# Shaping a nanobody interface against a cysteine hydrolase

The target was a cysteine hydrolase from Erysipelotrichales, or possibly one domain of it: MKTNLNNMNQILFVVDMVNGFCKEGAMADQSIMHIVKPIQELCEKIKPENRYFIADTHGVNDIEFTAFPQHCVKGEVESEVIDELKPYIQTPIIEKNSTNAFHAMKDHPALKDSEIDAYIITGCCSDICVLQFALTLKTYLNAQNIDKKVIVPKNAIETYNAPGHDAKQMNEVSYNLMKAAGIIVVDELN

The starting binder was a 125-residue nanobody: QVQLVESGGGSVQAGGSLRLSCAASGYTFSIAFTGWFRQAPGKEREGVAALKWFGGRIYYADSVKGRFTVSLDNAKNTVYLQMNSLKPEDTALYYCAATRRSITNFEPAEKYDYWGQGTQVTVSA

The two are predicted to dock like this:
Amino acid sequence: MKTNLNNMNQILFVVDMVNGFCKEGAMADQSIMHIVKPIQELCEKIKPENRYFIADTHGVNDIEFTAFPQHCVKGEVESEVIDELKPYIQTPIIEKNSTNAFHAMKDHPALKDSEIDAYIITGCCSDICVLQFALTLKTYLNAQNIDKKVIVPKNAIETYNAPGHDAKQMNEVSYNLMKAAGIIVVDELN
Amino acid sequence: QVQLVESGGGSVQAGGSLRLSCAASGYTFSIAFTGWFRQAPGKEREGVAALKWFGGRIYYADSVKGRFTVSLDNAKNTVYLQMNSLKPEDTALYYCAATRRSITNFEPAEKYDYWGQGTQVTVSA
Repeated sequence: MKTNLNNMNQILFVVDMVNGFCKEGAMADQSIMHIVKPIQELCEKIKPENRYFIADTHGVNDIEFTAFPQHCVKGEVESEVIDELKPYIQTPIIEKNSTNAFHAMKDHPALKDSEIDAYIITGCCSDICVLQFALTLKTYLNAQNIDKKVIVPKNAIETYNAPGHDAKQMNEVSYNLMKAAGIIVVDELN
Repeated sequence: QVQLVESGGGSVQAGGSLRLSCAASGYTFSIAFTGWFRQAPGKEREGVAALKWFGGRIYYADSVKGRFTVSLDNAKNTVYLQMNSLKPEDTALYYCAATRRSITNFEPAEKYDYWGQGTQVTVSA
């Protein structure tokens, strides 16, 4: 299902489109790169000041590494946004050291702008960072009684394949969990 | 924190096959690469094959390509090395290794933090 955004003021979040997930490193799966073009198209439709890139950024001894391989260490190439999306970075990059970006940005001005009607969440990984951020943002808006939309375009999110982790299956689970939470999940945005 | 146990070594005639197993326990969620190494008497330990867990890419040394195959049984946390068309020069002590770190080249042994005890493979002419 395509959804038209022409009548809304939107913020676009691009989650974890970094070298460490898309190109090289312990957690990289290059199959994720297919969402780059849809994300570029969305960036071109959203005001530069309303585009926010979120980048997984860790210290070498971060506690998260008890549950994930070491990845995206600060100052290393893995933590950098992929070259294909760098031209669209016009706001300070939001760095996070956990799978849930909300913890790094709960007081961020983007979440408090009364002129914003919708938040669009894109990037990777669908069932981890995208899902956690989308659910937390939606429930934050609910708890504040704020009537703004959270929108996730399927063609602009993706997850990895690994033993015991089927990307197609985990995408479907993520769509269903987000829909159940009242998030607007669409095939693509125009 | 991660423990590795190899099995499946033994003696076989040239042209034969063996399957090695590497069972992992402990903090297995944080494994980035599982590698197979071998060391023949008087030689340095060399990388043979590796599995990158995320993305599922498998790497092979040129000397074993087409003859050796890596596979995984996720339910058992076990990585296998299927060795076919074995040659006398494949005779070595075979090790399973793992790292929790991002690496760009699977072959250097110093990149791996956890090691099994080794299992002997002997291929007779």

Numbering is sequential along each chain rather than by antibody convention, and residues belong to the binder unless assigned to the target. All structures and binding effects came from computation, not experiment.

The site comprised three target segments: Lys23 to Gln30, Phe65 to Pro69, and Tyr160 to Asp166. Initially, the binder's CDR2 loop bridged all three, while CDR1 and CDR3 met the first two.

## CDR3 and the neighbouring loops

Proline in place of Ser102 lowered predicted affinity, and the starting design was kept. This CDR3 serine had rested against target Gly25 and Ala26, whereas the variant could not be placed reliably. Proline restricts the backbone and lacks an amide hydrogen, either of which may have disturbed the loop.

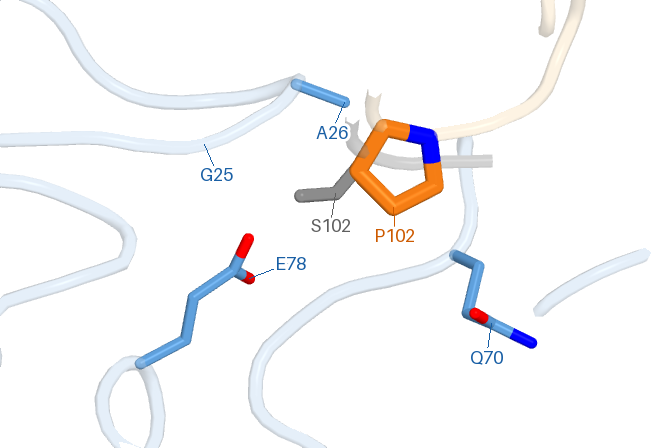
Proline (orange) in place of Ser102 (gray), with target Gly25, Ala26, Gln70 and Glu78 in blue. Throughout, dashed lines are the polar contacts of just the one model drawn; the text follows the consensus of the predictions, so the two can differ.

Tyrosine in place of Phe54, together with glutamine in place of Ser102, strengthened the modelled interaction, and this variant became the current lead. In CDR2, Tyr54 kept the ring's contacts with target Met27, Pro69 and Tyr160 and added target Ala162. Gln102 preserved the serine's packing and formed hydrogen bonds to target Glu24 and the target Ala26 backbone, while Ser30 gained contact with target Phe68. Both longer side chains plausibly helped by reaching further, but their contributions could not be separated.

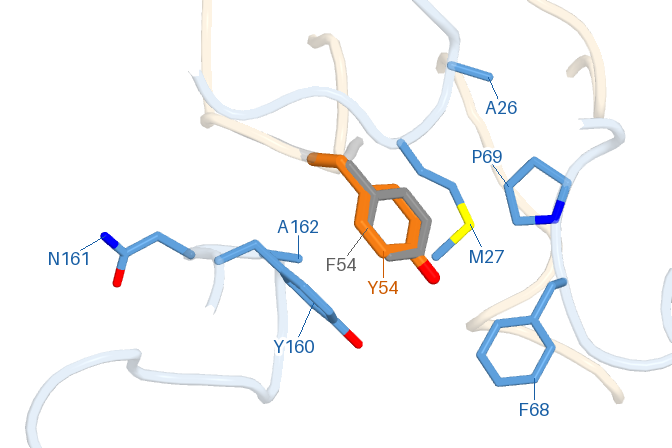
Tyrosine in place of Phe54, with target Met27, Pro69, Tyr160 and Ala162.

Leucine in place of Phe33 was predicted to strengthen binding and was carried forward. Neither residue at this CDR1 position touched the target steadily, so the effect was probably indirect. Backbone hydrogen bonds appeared between Ser30 and target Ala67 and between Asp73 and target Gly164, and Tyr54 reached target Ala26. Meanwhile, Tyr27 left target Thr66, and Asn74 left target Pro163 and Gly164.

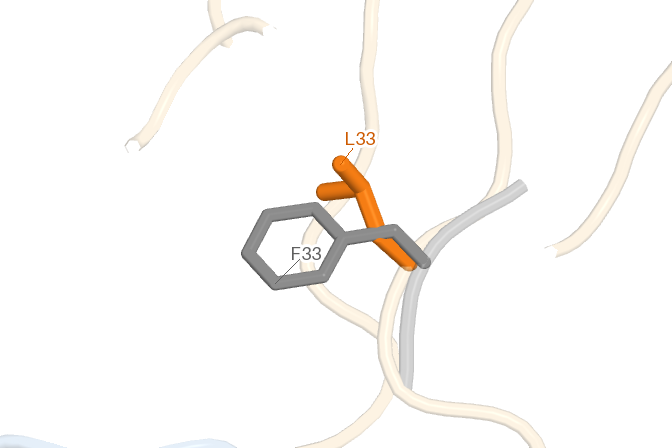
Leucine in place of Phe33, with no target residue near enough to be drawn.

## CDR2 and the target loop around Pro163

With histidine in place of Gly55, predicted affinity was far lower, and the change was dropped. The glycine had made a backbone-to-backbone hydrogen bond with target Asn161, but the variant had no dependable binding geometry. Such a close approach of two backbones probably left little room for a ring.

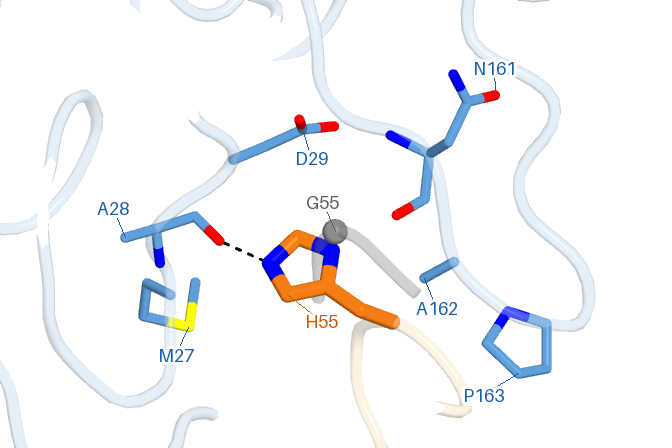
Histidine in place of Gly55, with target Ala28, Asp29 and Asn161.

Arginine in place of Trp53 weakened the modelled interaction, so tryptophan stayed. Arginine still lay against target Pro163, and Asn74 and Gln102 gained some packing, but backbone hydrogen bonds were lost from Ser30 to target Ala67 and from Asp73 and Lys76 to target Gly164. Aromatic rings stack well on proline, and a flexible, charged chain may have seated the binder less securely.

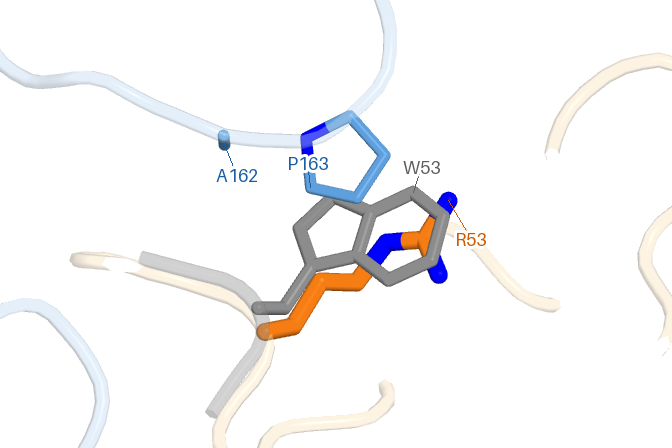
Arginine in place of Trp53, with target Ala162 and Pro163.

## The CDR3 and CDR1 contacts

Tyrosine in place of Gln102 raised predicted affinity, making this variant the current lead. By this stage the glutamine only grazed target Gly25 and Ala26. Tyrosine lay against both and against target Glu24, to which it also formed a hydrogen bond, and elsewhere Leu51 met target Pro163. A flat ring with a hydroxyl tip seemed well suited to small residues beside a carboxylate.

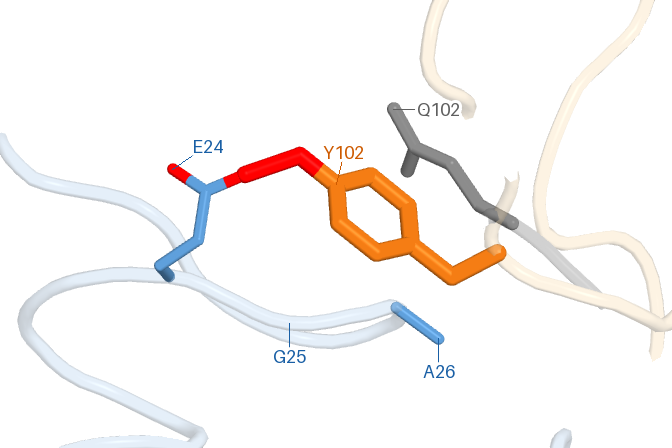
Tyrosine in place of Gln102, with target Glu24, Gly25 and Ala26.

Serine in place of Phe29 was predicted to weaken binding and was not adopted. The CDR1 ring had come to rest on target Phe68, whereas serine touched target Ala67 and hydrogen-bonded to its backbone. Although Asn74 and Arg100 gained hydrogen bonds and Ser30 met target Thr66, Ser30 lost its bond to target Ala67, and Leu51 and Trp53 left target Pro163. The lost nonpolar packing may have outweighed the polar gains.

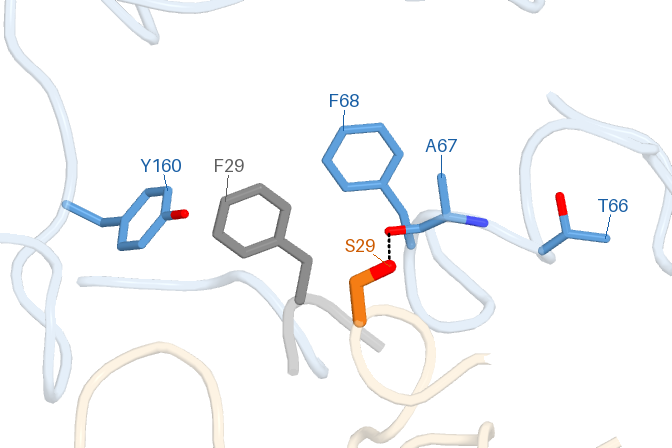
Serine in place of Phe29, with target Thr66, Ala67 and Phe68.

## CDR2 and its partners across the site

One variant combined glycine in place of Trp53, leucine in place of Tyr54 and glutamine in place of Arg100. Its modelled interaction was much weaker, and it was discarded. In the current lead, Trp53 covered target Pro163, Tyr54 sat among target Met27, Pro69 and Tyr160, and Arg100 in CDR3 hydrogen-bonded to the target Phe65 backbone. The variant's placement was uncertain. Removing both rings was a plausible cause, though no single change could be blamed.

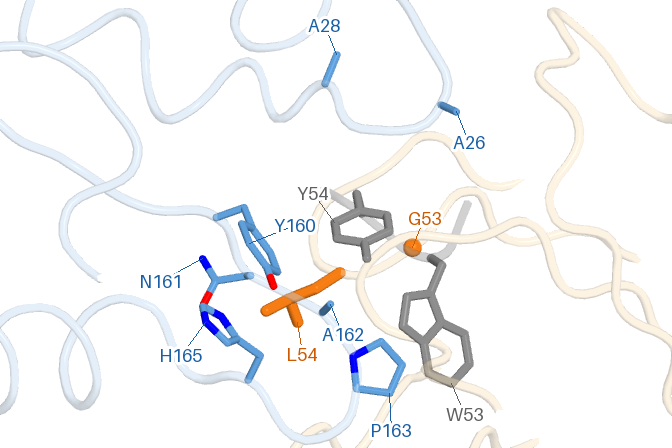
Leucine in place of Tyr54 and glycine in place of Trp53, overlaid on the earlier design's pose, with target Ala26, Tyr160 and Pro163.

Isoleucine in place of Phe29, glutamate in place of Tyr54 and glycine in place of Arg57 together gave far lower predicted affinity, and none was kept. No trustworthy arrangement of the complex emerged. The changes removed the ring on target Phe68, the ring beside target Met27 and Tyr160, and a CDR2 salt bridge to target Glu24. Burying glutamate in a largely nonpolar patch was probably costly, but that change was not isolated.

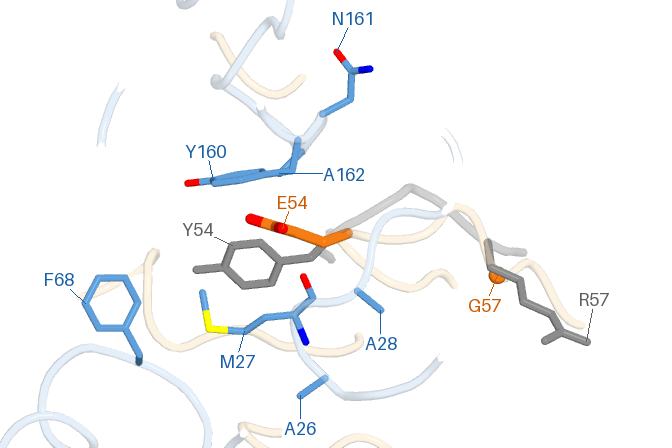
Glutamate in place of Tyr54 and glycine in place of Arg57, overlaid on the earlier design's pose, with target Met27, Phe68 and Tyr160.

Pairing serine in place of Phe29 with lysine in place of Arg57 weakened the modelled interaction, leaving the current lead unchanged. Ser29 again exchanged packing on target Phe68 for a hydrogen bond to target Ala67, with the same losses at Ser30, Leu51 and Trp53. Lysine did not maintain the salt bridge to target Glu24, although the serine alone could have accounted for the decline.

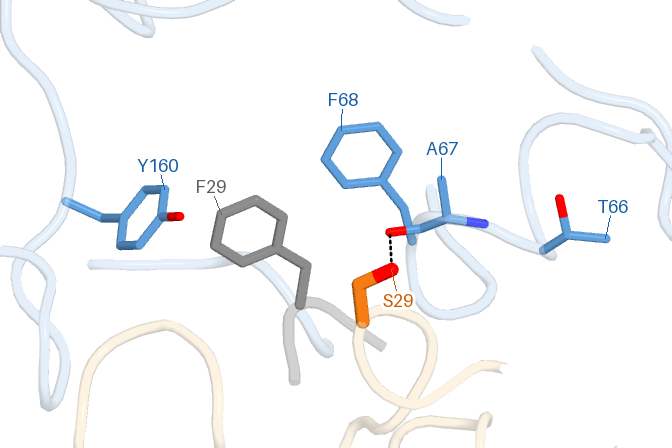
Serine in place of Phe29, with target Ala67, Phe68 and Tyr160.

Tyrosine in place of Gly55 was predicted to weaken binding greatly, and glycine was retained. Where glycine had bonded to the target Asn161 backbone, tyrosine, like histidine, left the complex poorly defined. This supported the inference that bulky residues did not fit there.

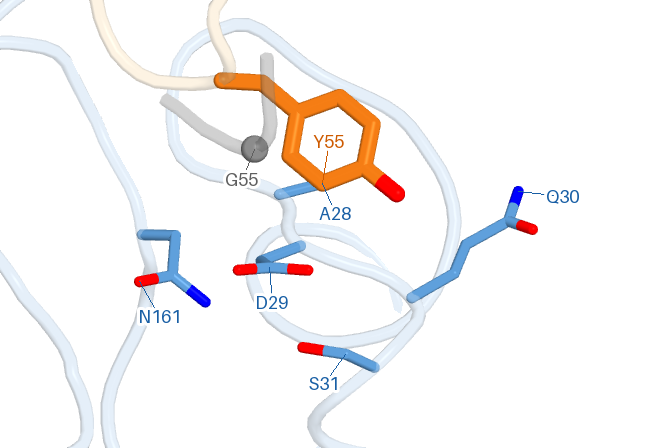
Tyrosine in place of Gly55, with target Ala28, Asp29, Gln30 and Asn161.

With isoleucine in place of Trp53 and asparagine in place of Arg100, predicted affinity fell steeply, and the pair was rejected. Unlike the broad tryptophan ring, Ile53 only brushed target Asn161 to Pro163. Asn100 made a backbone hydrogen bond with target Gln70 but lacked arginine's bond to target Phe65. Phe29, Ser30 and Leu51 also lost contacts, while Ala32 and Asn74 gained some. Either replacement may have been too short.

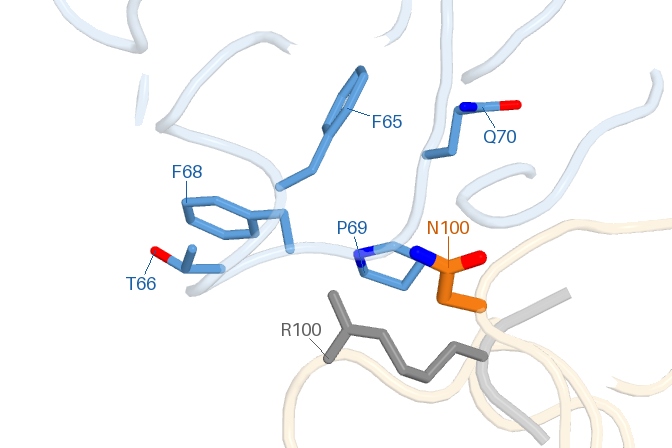
Asparagine in place of Arg100, with target Phe65, Thr66 and Gln70.

Lysine in place of Arg57, on its own, left predicted affinity about the same, and arginine remained. The salt bridge to target Glu24 disappeared and lysine found no steady partner, suggesting that this ion pair contributed little.

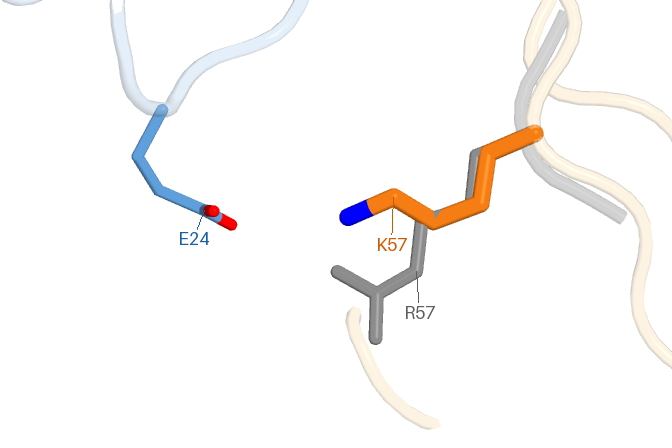
Lysine in place of Arg57, with target Glu24.

## CDR1 and CDR2 beside target Ala67 and Pro69

Serine in place of Phe29, threonine in place of Ser30 and leucine in place of Thr34 jointly strengthened the modelled interaction, and all three entered the current lead. Ser29 again gave up target Phe68 for a hydrogen bond to the target Ala67 backbone. Thr30 leaned against that alanine instead of bonding to its backbone, and position 34 had no steady target contact before or after. This time Leu51 and Trp53 stayed on target Pro163. Since Ser29 alone had been unfavourable, one or both accompanying changes apparently compensated, perhaps by reshaping CDR1.

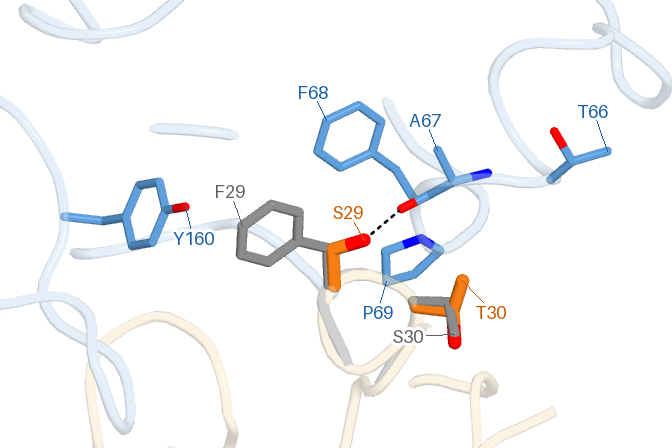
Threonine in place of Ser30 and serine in place of Phe29, with target Thr66, Ala67, Phe68 and Pro69.

Isoleucine in place of Tyr54, with serine in place of Arg57, was predicted to weaken binding, and neither was kept. Ile54 still touched target Met27 and Tyr160 but no longer target Ala26 or Pro69. Target Glu24 lost both its salt bridge and its contacts with Tyr102, and Leu51 left target Pro163, although Lys52 and Asn74 gained contacts. Because the salt bridge had seemed dispensable, the missing ring was the likelier cause, but an effect of Ser57 could not be excluded.

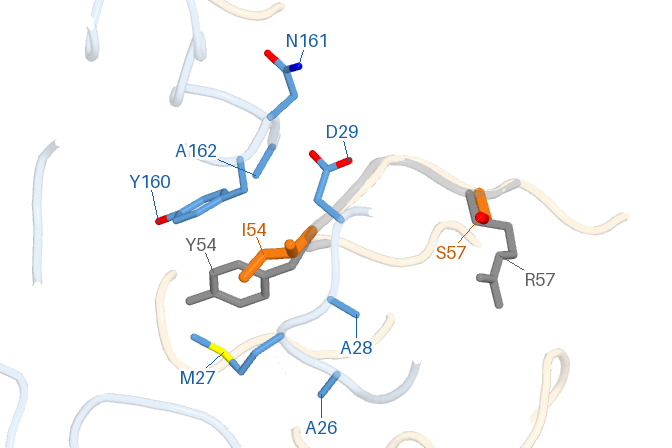
Isoleucine in place of Tyr54 and serine in place of Arg57, with target Ala26, Met27 and Tyr160.

## The interface as a whole

The best design overall carried Ser29, Thr30, Leu33, Leu34, Tyr54 and Tyr102: QVQLVESGGGSVQAGGSLRLSCAASGYTSTIALLGWFRQAPGKEREGVAALKWYGGRIYYADSVKGRFTVSLDNAKNTVYLQMNSLKPEDTALYYCAATRRYITNFEPAEKYDYWGQGTQVTVSA

Its predicted affinity was far higher than that of the starting nanobody, and its interface was modelled with confidence.

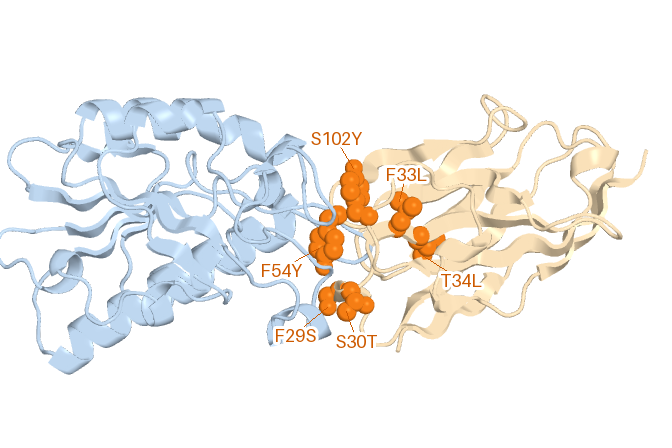
The whole final complex, with the target in pale blue, the binder in pale orange and side chains that differ from the start as orange spheres.

The predictions favoured an interface centred on CDR2: tryptophan at 53 against target Pro163, an aromatic ring at 54 among target Met27, Pro69 and Tyr160, and glycine at 55 beside the target Asn161 backbone. Lys52, never varied, hydrogen-bonded to the backbone of target Gly25, Ala26 and Ala28. Leu51 and framework Leu72 and Val79 added nonpolar contact with target Pro163, while Asp73 and Lys76 made backbone bonds to target Gly164.

In CDR3, the models preferred tyrosine at 102 across target Glu24 to Ala26. Arg100 reached the target Phe65 backbone, although its value was never tested alone. In CDR1, they favoured leucine at 33, and small hydroxyl-bearing residues at 29 and 30 as a set with leucine at 34. They argued against bulk at 55, proline at 102, serine at 29 without its accompanying CDR1 changes, and designs lacking an aromatic ring at either 53 or 54.